# Side-chain replacements in a nanobody against a RelE/ParE family toxin

A helical methionine, set among aliphatic and acidic side chains, marks the site studied here on a type II toxin-antitoxin system RelE/ParE family toxin from Oscillospiraceae. The binder is a 121-residue nanobody (VHH). All structures and binding outcomes are computed predictions, not measurements.

Target sequence: MVYSVVVTDAAACDLDSILNYLVEQLHTPKAAVDLMTEYNEILDNLERYPYMFEESRISVRRKATYHKFLLGKYVGLYQVDETEKCVTIARIFHGSQNYQKYL

Starting nanobody: QWQLVESGGGLVQAGGSLRLSCTASGFDFDQYYYAWYRQTAGNEREWVAWIFVDDFTAYAKSVKGRFTISRDNAKNTVYLQMNSLKPEDTAVYYCATYDRIKYSGGKSLYWGQGTPVTVSS

Numbering is sequential along each chain and follows no antibody scheme. In the starting model, the methionine, target M36, meets binder Y33 (CDR1), W50 (CDR2) and Y98 (CDR3). Each variant is compared with the parent sequence, meaning the best design so far, and replacements are carried forward only where stated.

## Y33H + K102D

Binder Y33 hydrogen-bonds to target D16 and lies against L19 and M36. In CDR3, K102 contacts target V5 and L43 and forms salt bridges with D44 and E47. Judged against the parent sequence, this variant's predicted hold is looser. It cannot be placed reliably, but histidine may fall short of D16, and aspartate probably repels the acids that lysine attracts.

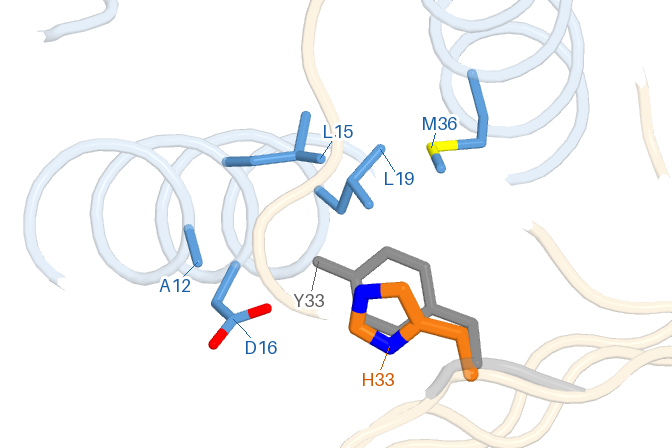
Y33H laid onto the parent's pose, with the old side chain gray, the new one orange and target A12, L15, D16, L19 and M36 blue. In every panel, a dashed line is a polar contact in that particular model; some don't hold up in repeat predictions, and the text doesn't count them.

## W50F + Y103K

Binder W50 rests on target V33 and M36, while Y103 in CDR3 grazes target V5 and E47. The pair is predicted to enhance affinity greatly, and both replacements enter the parent sequence. F50 keeps the same partners, and K103 only brushes E47. A positive charge may suit this acidic target, but the contacts do not explain so large a gain, and neither replacement is tested alone.

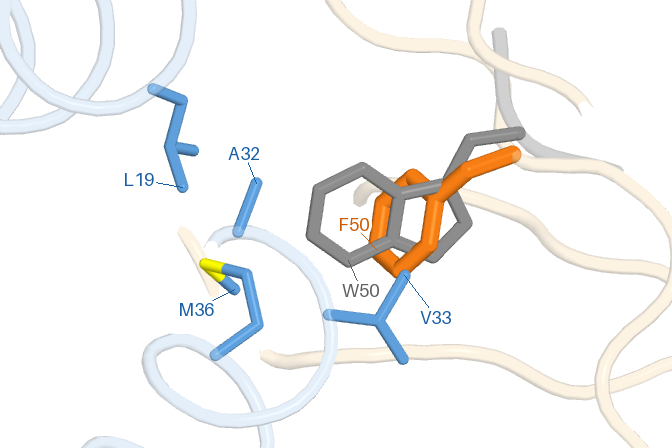
W50F beside target L19, A32, V33 and M36.

## F56D + I101G

In CDR2, F56 covers target N20, V23 and E24, while CDR3's I101 lightly touches target V7 and A12. With these replacements, the nanobody is expected to bind far more loosely. No dependable pose emerges. Aspartate plausibly sacrifices nonpolar contact with V23, and glycine may slacken CDR3.

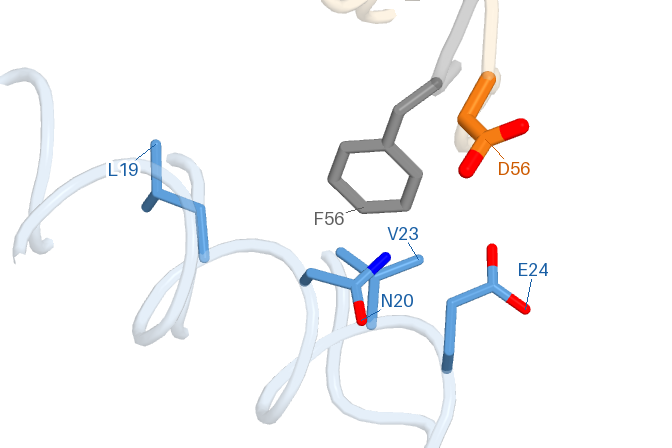
F56D with target L19, N20, V23 and E24.

## F56D + R100D

Here F56, on target N20, V23 and E24, changes together with CDR3's R100, which contacts target A12 and forms a salt bridge with D16. The modelled hold is far looser than that of the parent sequence. The geometry is uncertain, but each new aspartate would face a target acid, suggesting repulsion.

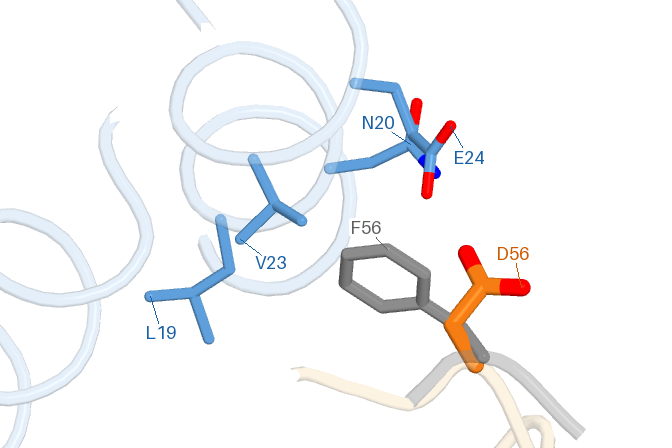
F56D overlaid on the parent's pose, near target N20, V23 and E24.

## G106S

G106 in CDR3 makes only glancing contact with target D44 and E47. G106S is predicted to reduce affinity. Serine stays equally peripheral, and binder framework residue W47 gains contact with target K30, so the contacts leave the loss unexplained. The loop may need a backbone shape that glycine adopts more easily.

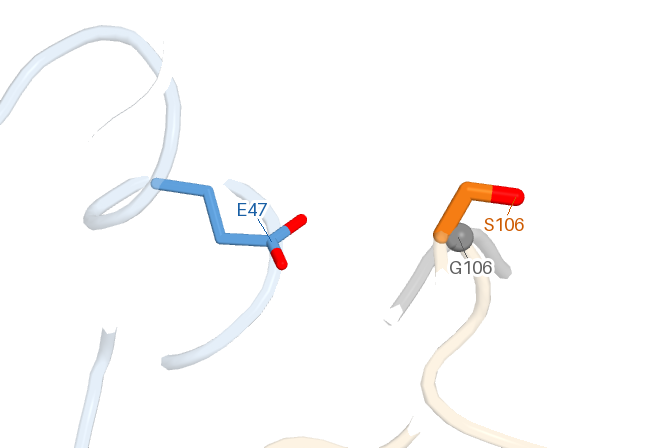
G106S beside target E47.

## Y98L + D99V

Binder Y98 lies across target M36, T37 and N40, and the backbone of its neighbor D99 hydrogen-bonds to N40. The variant is computed to bind much more loosely. L98 retains only M36, and V99 loses the hydrogen bond, although binder I101 and K102 gain contacts with target A12 and V7, respectively. Leucine may cover too little of the helix, but its effect cannot be separated from valine's.

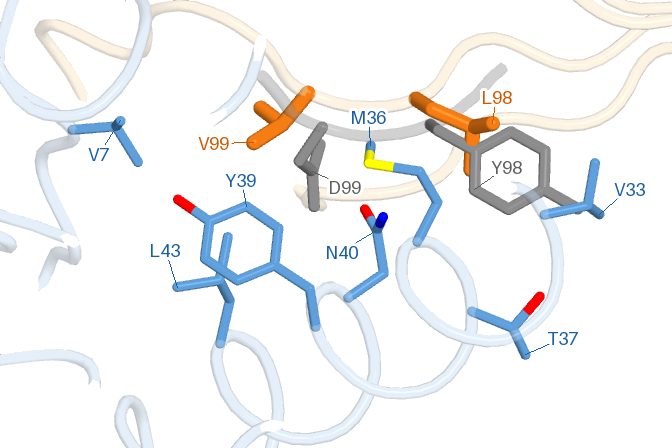
Y98L + D99V among target M36, T37, Y39, N40 and L43.

## D54F

D54 in CDR2 has no persistent partner on the target. Against the parent sequence, the D54F variant's predicted hold is looser. The new ring merely skims target D16. Binder F56 loses target E24, while binder S104 gains target S4. The added bulk may disturb CDR2 without finding a nonpolar surface to cover.

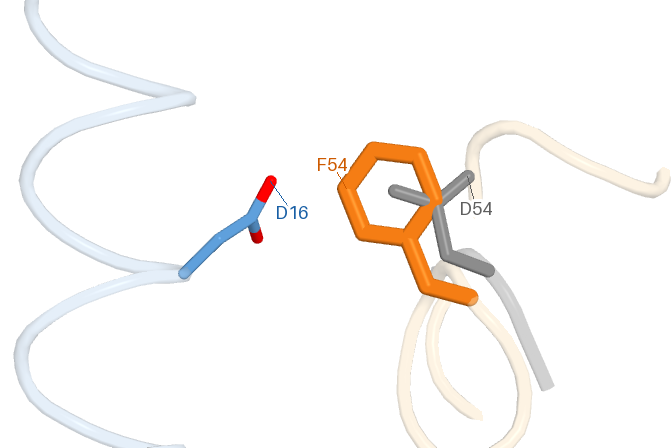
D54F near target D16.

## F52T + R100E

F52 in CDR2 sits against target L19, and binder R100 meets target A12 and pairs with D16. Together the replacements are predicted to reduce affinity sharply. The model settles on no reliable arrangement. Threonine probably covers less of L19, while glutamate would turn attraction to D16 into repulsion.

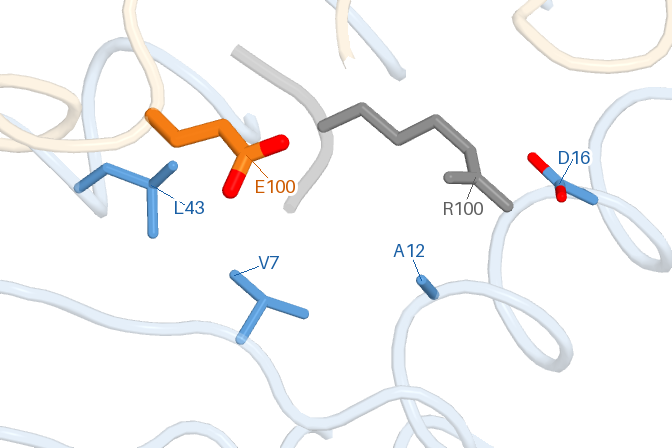
R100E laid onto the parent's pose, with target V7, A12, D16 and L43.

## Y33L + T57W

In the parent sequence, Y33 contacts target L15, L19 and M36 and hydrogen-bonds to D16, while CDR2's T57 grazes target V23 and E24. This variant is expected to bind more loosely. L33 keeps only M36, and W57 hardly reaches V23. Binder W47, F50 and A58 gain contacts, but these may not repay the loss of tyrosine's ring and hydroxyl.

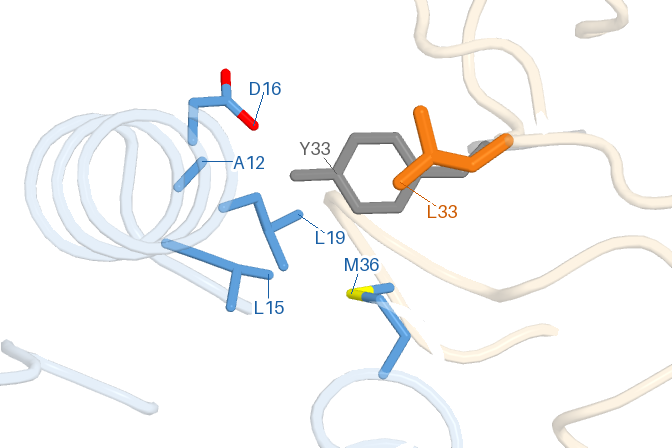
Y33L facing target L15, D16, L19 and M36.

## R100Q

Binder R100, which touches target A12 and forms the salt bridge with D16, is replaced alone. The computed hold is far looser than that of the parent sequence. The new contacts cannot be assigned. Because glutamine is polar but neutral, the result suggests that arginine's charge, and perhaps its reach, matters here.

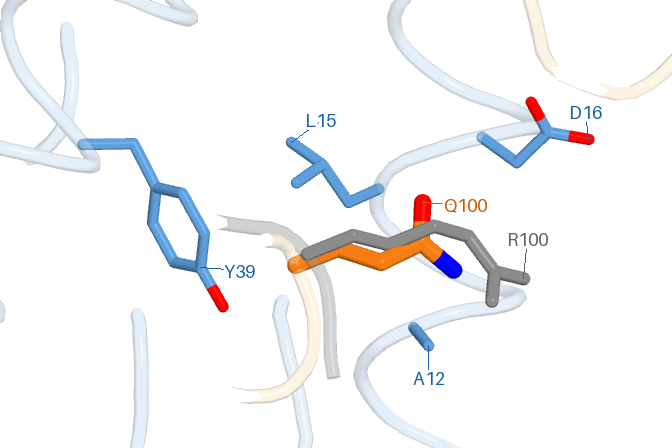
R100Q with target A12, L15, D16 and Y39.

## D99Q

Binder D99 engages target N40 through its backbone. D99Q is predicted to reduce affinity. The hydrogen bond survives and binder W47 gains target K30, so the contacts offer no explanation. Aspartate may instead help to shape CDR3.

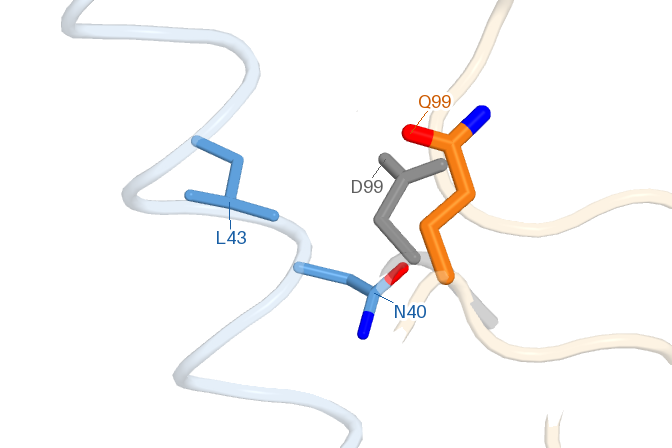
D99Q near target N40 and L43.

## Y33L + F56R

Binder Y33 spans target L15, D16, L19 and M36, and binder F56 covers target N20, V23 and E24. With both replaced, modelled binding is far looser. L33 only brushes L19, and R56 hydrogen-bonds to N20 but leaves V23 and E24. A new polar bond apparently cannot make up for the lost aromatic surfaces.

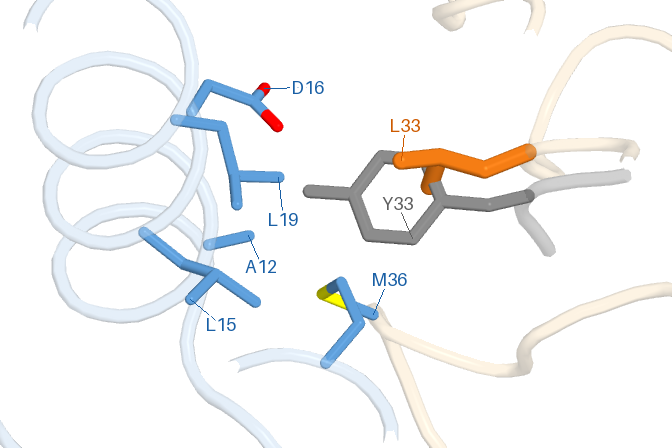
Y33L beside target A12, L15, D16, L19 and M36.

## Y33I + F56W + K102V + K103T

Binder Y33 and F56 lie along the target helix from L15 to E24, while binder K102 and K103 lightly touch target V5 and E47, respectively. The variant's predicted hold is far looser than that of the parent sequence. With no trustworthy pose, the cause remains open: the missing hydroxyl, the bulkier ring and the reduced positive charge could all contribute.

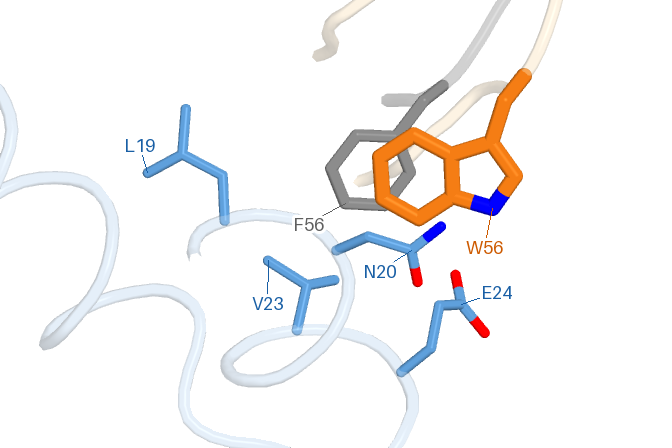
F56W against target L19, N20, V23 and E24.

## F56D

Binder F56, resting on target N20, V23 and E24, now changes alone. F56D is predicted to reduce affinity greatly. D56 sits close to the likewise negative E24. Binder Y33 loses target L15, although binder W47 gains target K30. This replacement is thus sufficient for a large loss, probably through both repulsion and lost nonpolar contact.

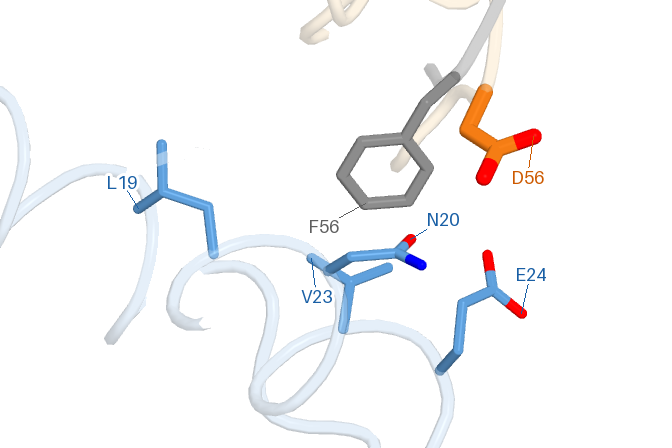
F56D alongside target L19, N20, V23 and E24.

## Y33H + F56D + D99G + I101G

Binder Y33 and D99 hydrogen-bond to target D16 and N40, respectively. Binder F56 covers the area around target V23, and binder I101 grazes target V7 and A12. The variant is expected to bind much more loosely. Its placement is unresolved. F56D could account for the loss, and the glycines may also make CDR3 too flexible.

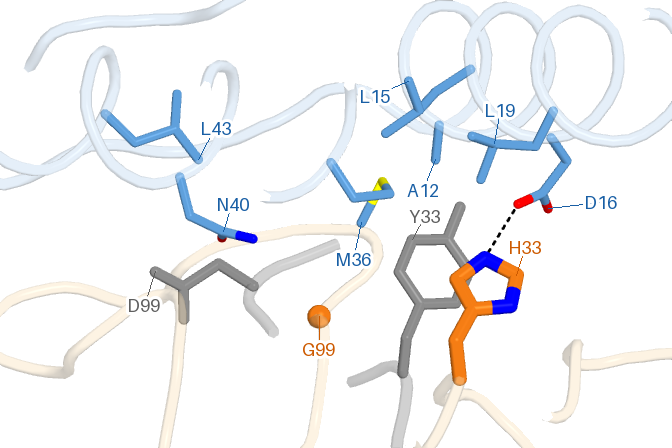
Y33H + D99G with target D16, L19, M36, N40 and L43.

## Y33H + I101G + K103Y + S108A

Binder Y33 bonds to target D16 beside L19 and M36, and CDR3's S108 touches target N40 and hydrogen-bonds to D44 through side chain and backbone. Binder I101 and K103 make only marginal contact. Relative to the parent sequence, the computed hold is far looser. No pose is well supported, but removing the hydroxyls that bond to D16 and D44 is one plausible cause.

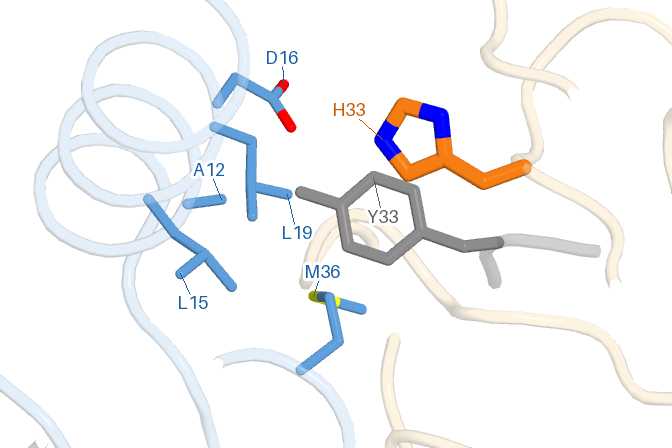
Y33H among target L15, D16, L19 and M36.

## G105A

G105 in CDR3 lies just within reach of target E47. G105A is predicted to enhance affinity and joins the parent sequence. Alanine itself still only skims E47, but the backbone of binder R100 gains a hydrogen bond to target Y39, and binder S108 meets target L43. The methyl group may act indirectly by steadying the loop.

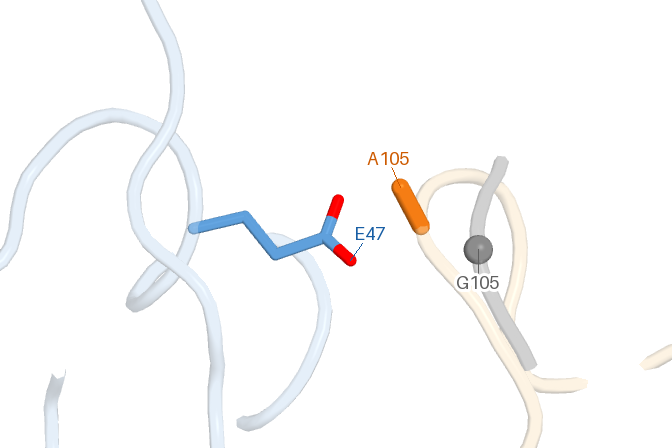
G105A beside target E47.

## F50W + Y98F + K103R + S104R

Binder F50 rests on target V33 and M36, and binder Y98 on target M36, T37 and N40. In CDR3, K103 now has no steady partner, and S104 grazes target E47. This variant is predicted to bind more tightly, and all four replacements are carried forward.

W50 keeps the same partners, F98 trades target T37 for Y39, R103 forms a salt bridge with target D9, and R104 brushes target V5 and V6. In CDR2, V53 gains target D16, F56 gains target L19, and A58 shifts from target V23 to P29. Binder D99 and R100 lose their backbone hydrogen bonds. The new salt bridge is a plausible contributor, but no replacement is isolated.

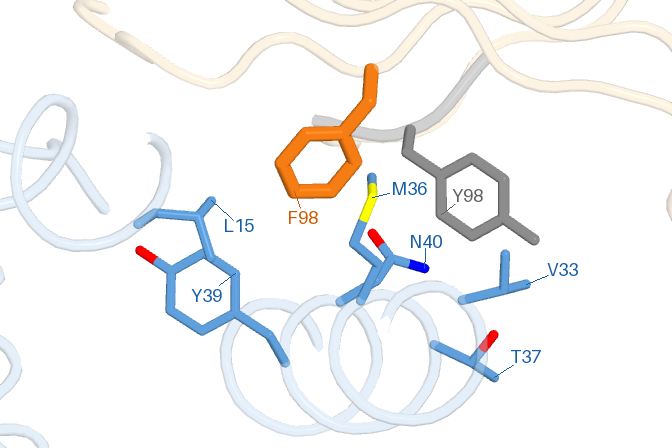
Y98F with target M36, T37, Y39 and N40.

## F56T + R104L

Binder F56 now spans target L19, N20, V23 and E24, while binder R104 skims target V5 and V6. Judged against the parent sequence, the predicted hold is far looser. T56 retains only E24, and L104 scarcely reaches target E47. Binder Y33, V53 and F98 lose contacts, although the backbone bonds of binder D99 and R100 return. Loss of the ring is a likely cause, in keeping with F56D, but the lost charge at binder position 104 may also matter.

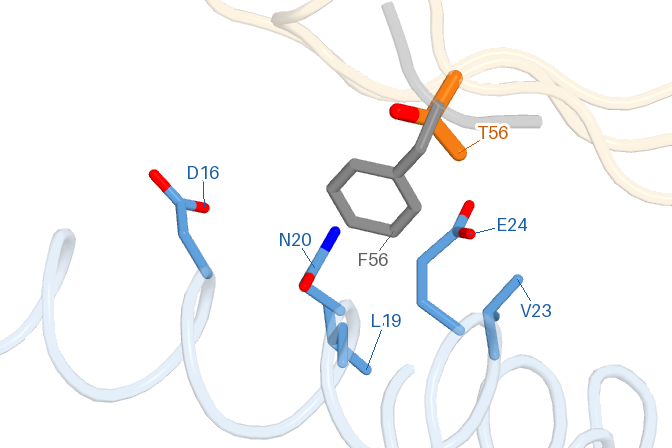
F56T near target D16, L19, N20, V23 and E24.

## Y98F + Y103R + S104R + G105A in the complex

The best design overall carries these four net replacements, with binder position 50 back at tryptophan. It is predicted to bind far more tightly than the starting nanobody, and its interface is modelled with confidence.

Final sequence: QWQLVESGGGLVQAGGSLRLSCTASGFDFDQYYYAWYRQTAGNEREWVAWIFVDDFTAYAKSVKGRFTISRDNAKNTVYLQMNSLKPEDTAVYYCATFDRIKRRAGKSLYWGQGTPVTVSS

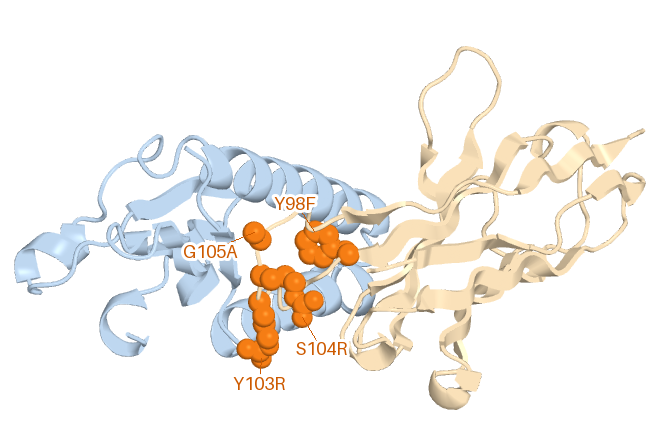
The whole final complex, with the target pale blue, the binder pale orange and side chains that differ from the start as orange spheres.

The predictions favor an aromatic binder face over target L15, L19, V23, V33 and M36. Phenylalanine at binder position 56 has the clearest support. Binder Y33 offers both a ring and a hydrogen bond to target D16, though it is only ever replaced in combination. Binder W47, F52, tryptophan or phenylalanine at 50, and phenylalanine or tyrosine at 98 complete the face.

Around this face, the models favor positive side chains opposite the target's acids: binder R100 with target D16 above all, and in the final design binder R103 and K107 with target D9 and D44, respectively. Within CDR3 they prefer aspartate at 99, alanine at 105 and glycine at 106, possibly for loop shape. They argue against shrinking the aromatic side chains, neutralizing R100, placing phenylalanine at binder position 54, or pointing an acidic side chain toward target D16 or E24.